# A nanobody against a Deinococcus IMPACT family protein

The surface covered by this nanobody combined one face of a helix, neighboring strands and their adjoining loops, offering exposed aromatic side chains bordered by glutamates. The target was a putative IMPACT (Imprinted ancient) family translation regulator from Deinococcus, possibly a single domain of it.

Target sequence: MNLGTGGLVRAYGGTAAACLSAAPRTLVRPRQTLTVSVPFEHVGALYHLLGTLDTVRGEETYGAHGVTLGAQLYPEDAGAFTRHLLDATRGAAVIEHGRGGA

Starting nanobody, 118 residues: QVKLEESGGGLVQAGGSLRLSCAASGRTSSIHFNGWFRQTPGKERELVAAIGVSNGKTHYADSVKGRFTISRDNAKSTVYLQMNSLKPEDTAVYYCAAFDLADGKMYWGPGTQVTVSS

Folding the sequences together gives this model.
Amino acid sequence: MNLGTGGLVRAYGGTAAACLSAAPRTLVRPRQTLTVSVPFEHVGALYHLLGTLDTVRGEETYGAHGVTLGAQLYPEDAGAFTRHLLDATRGAAVIEHGRGGA
Amino acid sequence: QVKLEESGGGLVQAGGSLRLSCAASGRTSSIHFNGWFRQTPGKERELVAAIGVSNGKTHYADSVKGRFTISRDNAKSTVYLQMNSLKPEDTAVYYCAAFDLADGKMYWGPGTQVTVSS
């Protein structure tokens, strides 16, 4: 569950941030899950783009069509990643969105 | 930067076995996964089996599952394909492949012929 309380930290500026740094933090920014498939000829482009972002890579699977990879990335990165990958693969990539969160 | 060379191909009777080997040389430390592909004249190259270098996960084409086994000797940077219960439809040129994560390229061997006679 994503809680909106993360913004509370920002409301207190530097002093509040110092106090929160001293306390245990359990708030995790959610990533969304994408399932990405690319032909073998485009695997390099996939890994290159993922390498430019703060991502968690899941298990690779291999198939007749190429490589499929689960990737978790922040929602603000997902749109650009999708556009760049589709452009780099000339539309051959298949990108499926998961339910969100890790 | 990565050079691959297959060996072990040849002529075998249906029901027989062959073991293919693929030795990698050059910069081998960043190979991320290996694969075996095959191609018959007039058809696209198809994946036969793949193996991840660090995780050891494998995949097999449905047509070879249960009959073929891919494995890798990490110390020798050599990948193998054990082919059992061979059928005439397994006749093809078999290519070894490696994906090098450092430069983002797939590398291919020159291929080795496997011919299965009935």

Every structure and binding outcome here came from computation, not experiment. Residues are numbered sequentially along each chain, rather than by an antibody scheme. Each candidate was built on the baseline, the best design up to that point, and compared with it.

## The helical face and the CDR2 loop

The first candidate changed F to Y at position 99 in CDR3, where the phenylalanine lay against target V43, G44 and Y47. The predicted consequence for complex formation was a loss. The tyrosine kept V43 and hydrogen-bonded to the backbone of G44, but lost Y47. Accommodating the hydroxyl probably shifted the ring out of a better nonpolar fit.

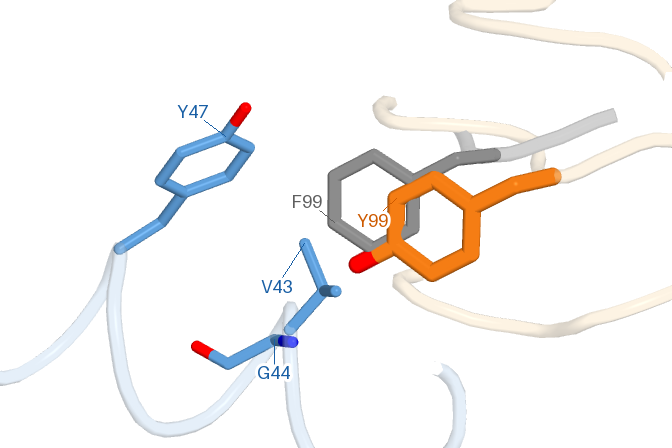
F to Y at position 99 beside target V43, G44 and Y47, with the old side chain gray, the new one orange and target residues blue. Each close-up shows one of several predicted models, with close polar atoms joined by dashes; the description keeps to bonds found in a majority of the models.

Next came S to E at position 54, a CDR2 site with no lasting target contact. Compared with the baseline, it was predicted to enhance affinity, and it was carried forward. The glutamate made no lasting contact either, so the contacts did not explain the gain.

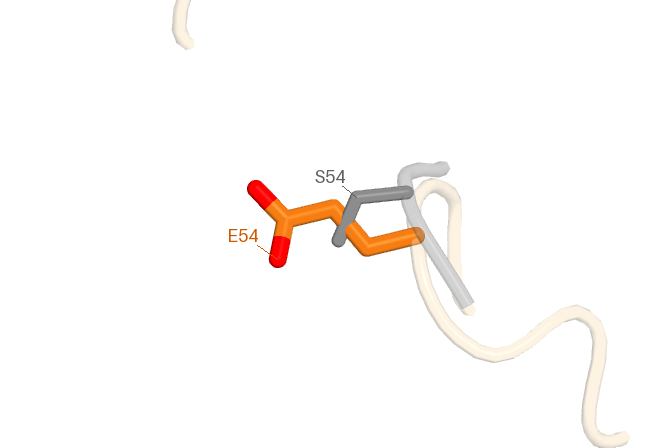
S to E at position 54, with no target residue near enough to draw.

## CDR1, the aromatic patch and its rim

One candidate paired H to W at position 32 with H to T at position 59. Binder H32 had rested on target Y47 and hydrogen-bonded to it and E60, while binder H59 had met target Y62 and G63, bonding to the Y62 backbone. The pair greatly weakened the predicted interaction and left no reliable binding arrangement. Disrupted hydrogen bonds were a plausible cause, though neither substitution was isolated.

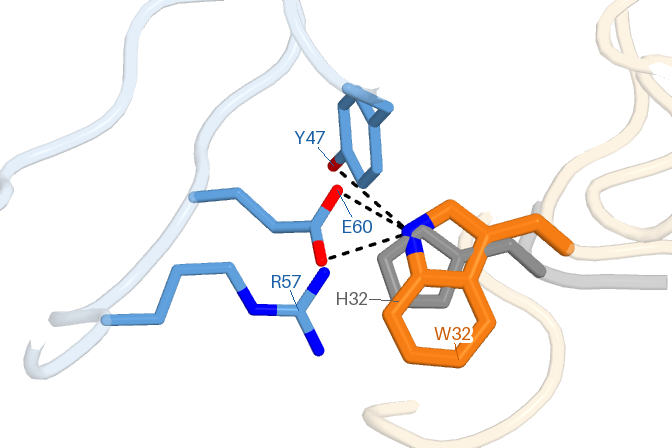
H to W at position 32 near target Y47, R57 and E60.

F to Y at position 33 came with G to S at position 104. Binder F33 had nestled among target F40, V43, Y62 and V67, whereas G104 only grazed target G44. In this model, the binder appeared far worse at binding, and could not be placed with confidence. Burying a hydroxyl in that nonpolar patch may have been costly, but the serine could also have contributed.

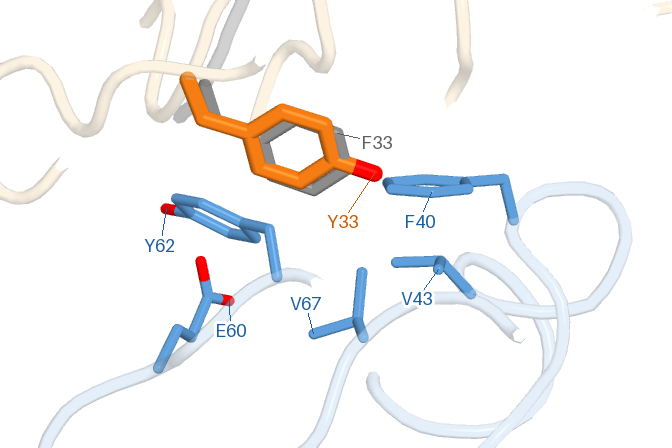
F to Y at position 33 among target F40, V43, E60, Y62 and V67.

G to Y at position 104 then replaced the same glycine beside target G44. The modeled complex suggested tighter binding, and this became the baseline. The tyrosine lay across target G44, Y47 and H48, and binder H32 gained packing against target E60. A glycine in a helix leaves room for a partner's ring, and the tyrosine probably made use of that open surface.

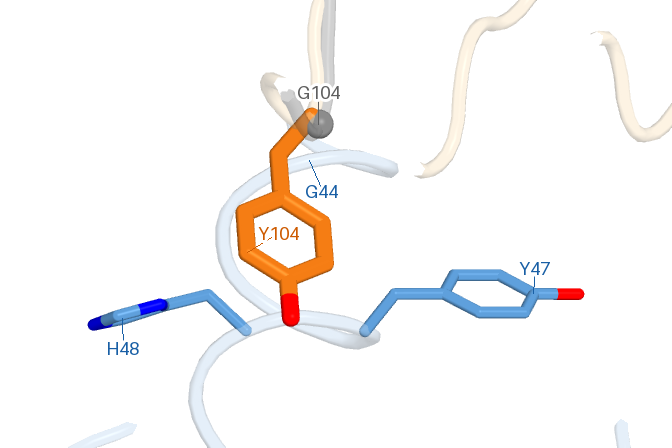
G to Y at position 104 beside target G44, Y47 and H48.

The next candidate combined F to M at position 33, K to H at position 57 and Y to S at position 104. These replaced the ring in the nonpolar patch, a salt bridge to target E59 and the ring on the helix. When they were modeled, the complex was strongly destabilized. Binder M33 reached target Y47, Y62 and V67 but missed F40 and V43, while binder H57 and S104 made only glancing contacts. The lost packing and charge pairing probably added up.

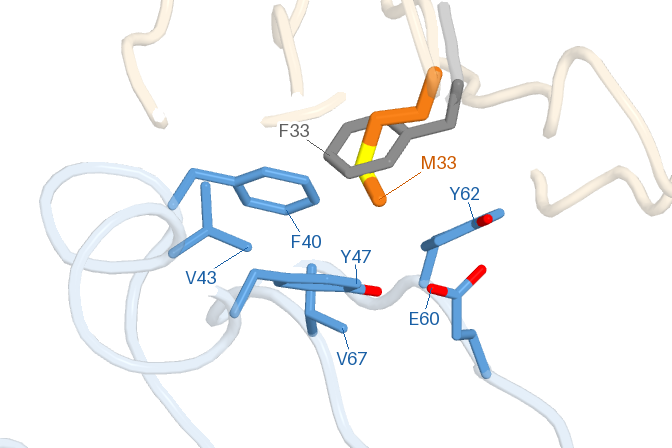
F to M at position 33 among target F40, V43, Y47, Y62 and V67.

F to I at position 33 was tried with N to S at position 55, whose asparagine had brushed target E60. The predicted consequence was a gain, and both entered the baseline. The isoleucine contacted target E60 and Y62, giving up F40, V43 and V67, and the serine only skimmed Y62. This thinner packing offered no clear explanation, and neither substitution could be credited alone.

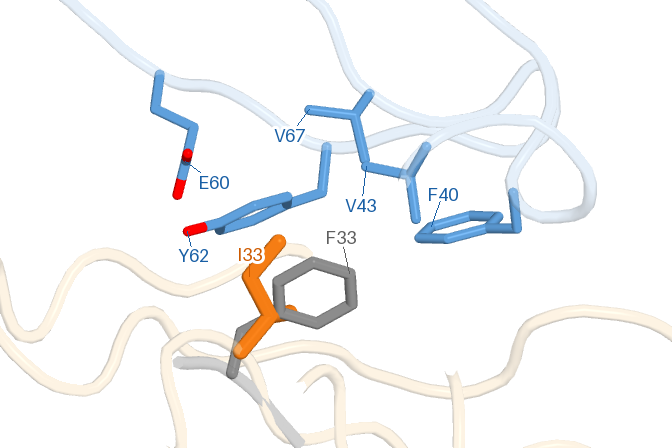
F to I at position 33 among target F40, V43, E60, Y62 and V67.

I to E at position 33, A to T at position 50 and L to I at position 101 followed together. The old residues had touched target E60 and Y62, Y62 alone, and Y47, respectively. Against the baseline, the set was predicted to reduce affinity sharply, and it yielded no dependable complex. A carboxylate near target E60 may have been repelled, although either branched replacement might also have fitted poorly.

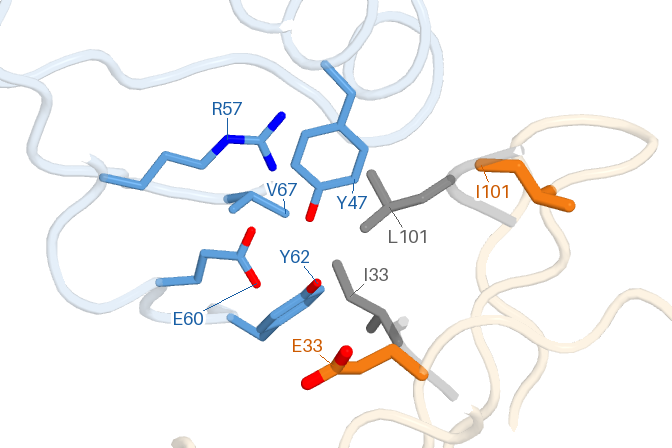
I to E at position 33 and L to I at position 101, near target Y47, R57, E60, Y62 and V67.

## CDR2 and the target strand

A to P at position 50 accompanied G to N at position 52. The alanine had rested against target Y62, which the glycine scarcely reached. Together they weakened the predicted interaction. The proline added target F40, the asparagine hydrogen-bonded to target E60 and Y62, and binder K57 bonded to the E60 backbone. However, binder I33 lost target E60 and binder L47 lost target G63, suggesting that the new contacts came at the expense of the surrounding fit.

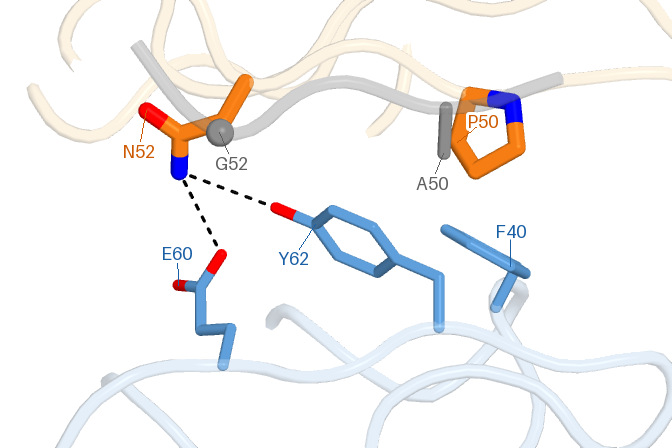
A to P at position 50 and G to N at position 52, beside target F40, E60 and Y62.

T to P at position 58 altered a residue with no persistent target contact. In this model, it left the binder much worse at binding, with its placement uncertain. Proline lacks a backbone amide hydrogen and restricts the chain, so it may have distorted the segment carrying binder K57 and H59.

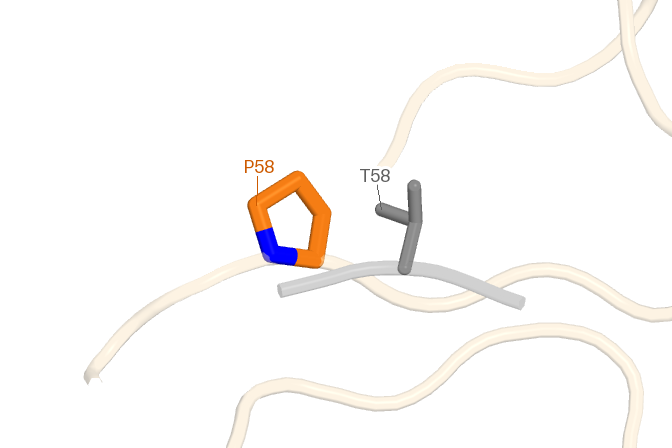
T to P at position 58, with no target residue within drawing range.

G to N at position 52, the glycine at the edge of target Y62, was then tried alone. The modeled complex suggested much looser binding. The asparagine hydrogen-bonded to target E60 but not Y62, and binder I33 again lost E60. With I33 and S55 in the binder, the asparagine apparently disturbed more than its bond repaid.

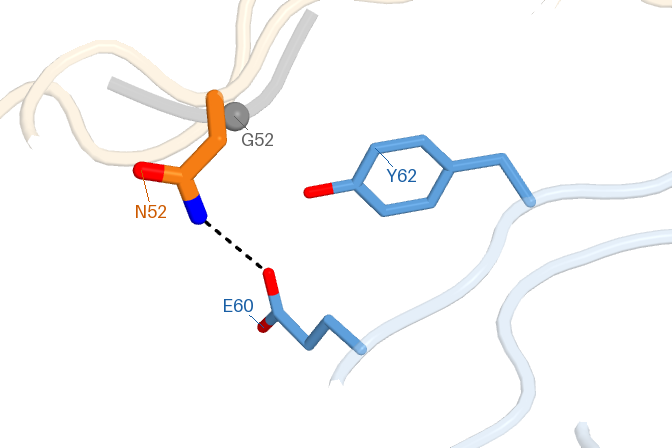
G to N at position 52 beside target E60 and Y62.

G to L at position 52 put a nonpolar side chain at that same lightly engaged site. When it was modeled, the complex was destabilized. The leucine met target E60 and T61. Binder I33 traded target E60 and Y62 for F40 and V67, binder A50 gained target F40, and binder L47 lost target G63. The added bulk seemed to push the interface into a less favorable fit.

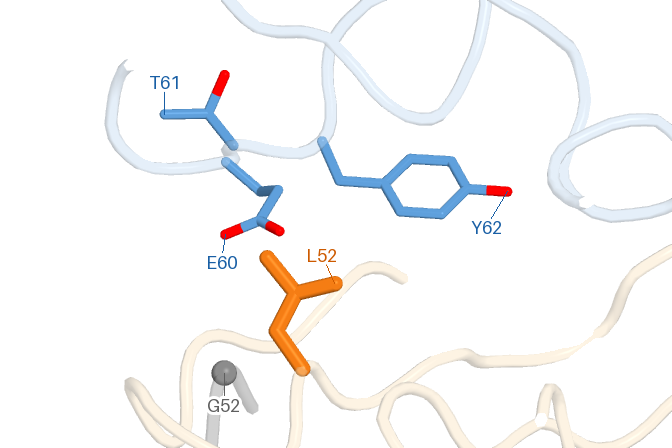
G to L at position 52 beside target E60, T61 and Y62.

G to D at position 52, again next to target Y62, came with F to L at position 99, replacing the ring on target V43, G44 and Y47. The predicted consequence was a large loss, with no trustworthy binding geometry. Repulsion from target E60 and reduced coverage of the helix were both plausible, but could not be separated.

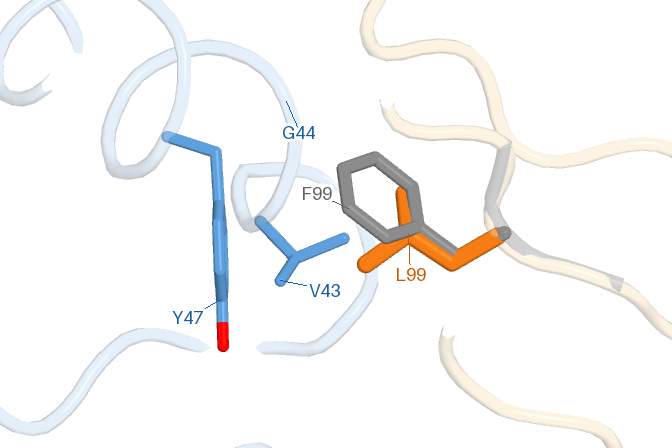
F to L at position 99, laid onto the earlier design's pose, beside target V43, G44 and Y47.

Another candidate combined I to F at position 33, G to N at position 52 and S to N at position 55. The isoleucine had touched target E60 and Y62, and the other two had grazed Y62. The combination was predicted to enhance affinity and became the baseline. Binder F33 regained target F40, V43, Y62 and V67, N52 lay against Y62 and hydrogen-bonded to it and E60, and N55 brushed E59. Binder L47 gained target Y62, while binder M106 lost target F40.

Positions 33 and 55 had reverted, so only N52 distinguished this design from the earlier, since surpassed, baseline that introduced Y104. The asparagine thus appeared to help alongside F33 and N55, although it had hurt alongside I33 and S55.

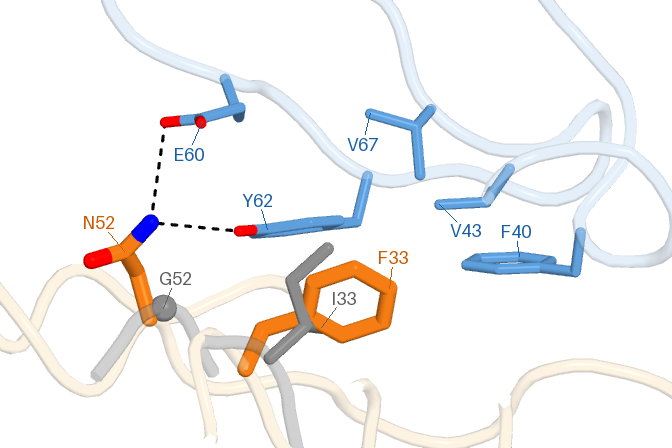
I to F at position 33 and G to N at position 52, among target F40, V43, E60, Y62 and V67.

## The loops around the target helix

H to L at position 32, K to N at position 57 and L to S at position 101 were applied together. The histidine had engaged target Y47 and E60, the lysine target E59, and the leucine Y47. The set severely weakened the predicted interaction. Binder L32 kept only Y47, N57 hardly reached E59, and S101 had no stable contact. Binder F33 also lost target V67, and N52 its bond to target Y62. Giving up polar anchors and nonpolar cover at once probably loosened the whole site.

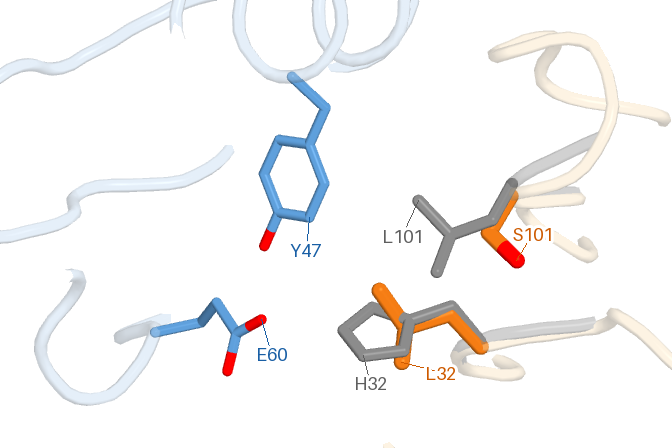
H to L at position 32 and L to S at position 101 near target Y47 and E60, with the old binder laid onto the new pose.

N to T at position 34 changed a CDR1 residue that made no sustained target contact. In this model, the binder appeared about as good at binding as before, and the baseline stayed. The threonine likewise stood clear of the target, consistent with the small effect, though binder M106 picked up target V43.

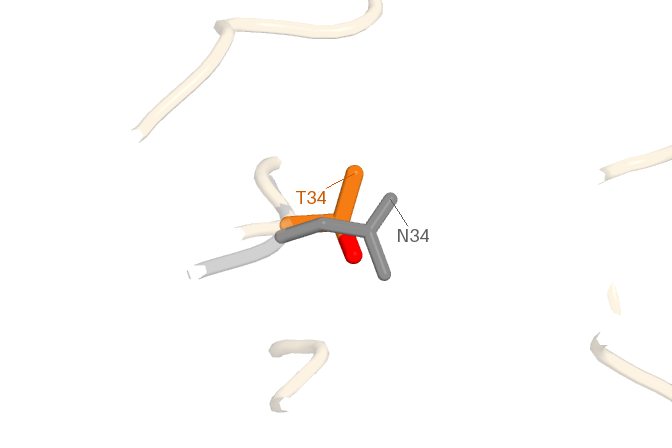
N to T at position 34, with no target residue close enough to show.

F to I at position 99 replaced the ring spanning target V43, G44 and Y47. The modeled complex suggested far looser binding. The isoleucine retained only V43, binder F33 lost target V43 and V67, and binder L47 lost target Y62. As with tyrosine here, contact with target Y47 disappeared, suggesting that the phenyl ring both bridged the helix and steadied neighboring contacts.

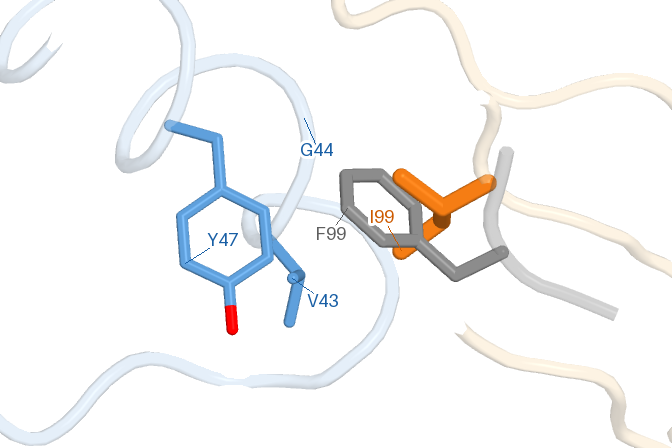
F to I at position 99 beside target V43, G44 and Y47.

N to Y at position 52 was paired with Y to H at position 104. The asparagine had bonded to target E60 and Y62, and the tyrosine had covered target G44, Y47 and H48. When the pair was modeled, the complex was heavily destabilized and its geometry became uncertain. Crowding at the strand or poorer packing on the helix could have been responsible.

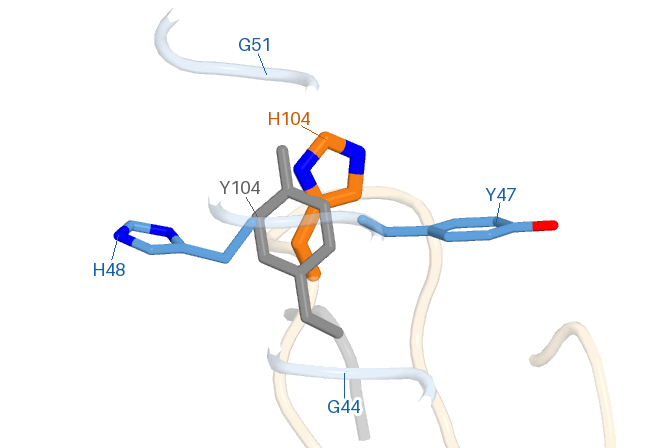
Y to H at position 104 near target G44, Y47, H48 and G51.

## The complete interface

The best design retained S to E at position 54, G to Y at position 104 and G to N at position 52. It was predicted to bind far better than the starting nanobody, with a confidently modeled interface.

Final sequence: QVKLEESGGGLVQAGGSLRLSCAASGRTSSIHFNGWFRQTPGKERELVAAINVENGKTHYADSVKGRFTISRDNAKSTVYLQMNSLKPEDTAVYYCAAFDLADYKMYWGPGTQVTVSS

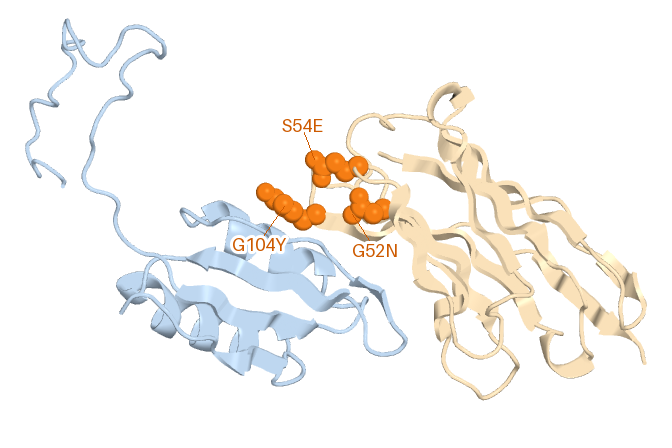
The final complex, with the target pale blue, the binder pale orange and side chains differing from the start as orange spheres.

The predictions favored aromatic coverage of the target helix: phenylalanine at binder position 99 across V43, G44 and Y47, and tyrosine at 104 over G44, Y47 and H48. Binder F33 filled the patch of target F40, V43, Y62 and V67, although isoleucine also served in one setting. Binder F37, L47, A50 and L101 supplied the surrounding nonpolar contacts.

At the acidic edge, the favored design used hydrogen-bond donors and a positive charge: binder H32 for target E60, K57 for target E59, and H59 for the target Y62 backbone. These were only changed in combinations, so their individual importance remained uncertain. Binder N52 bridged target E60 and Y62, but was favored only with F33 and N55, and the benefit of E54 went unexplained.

The predictions argued against tyrosine or isoleucine at binder position 99, proline at 58 and, in the setting tried, leucine at 52. More tentatively, they discouraged acidic residues facing target E60. New hydrogen bonds tended not to pay when they displaced existing packing.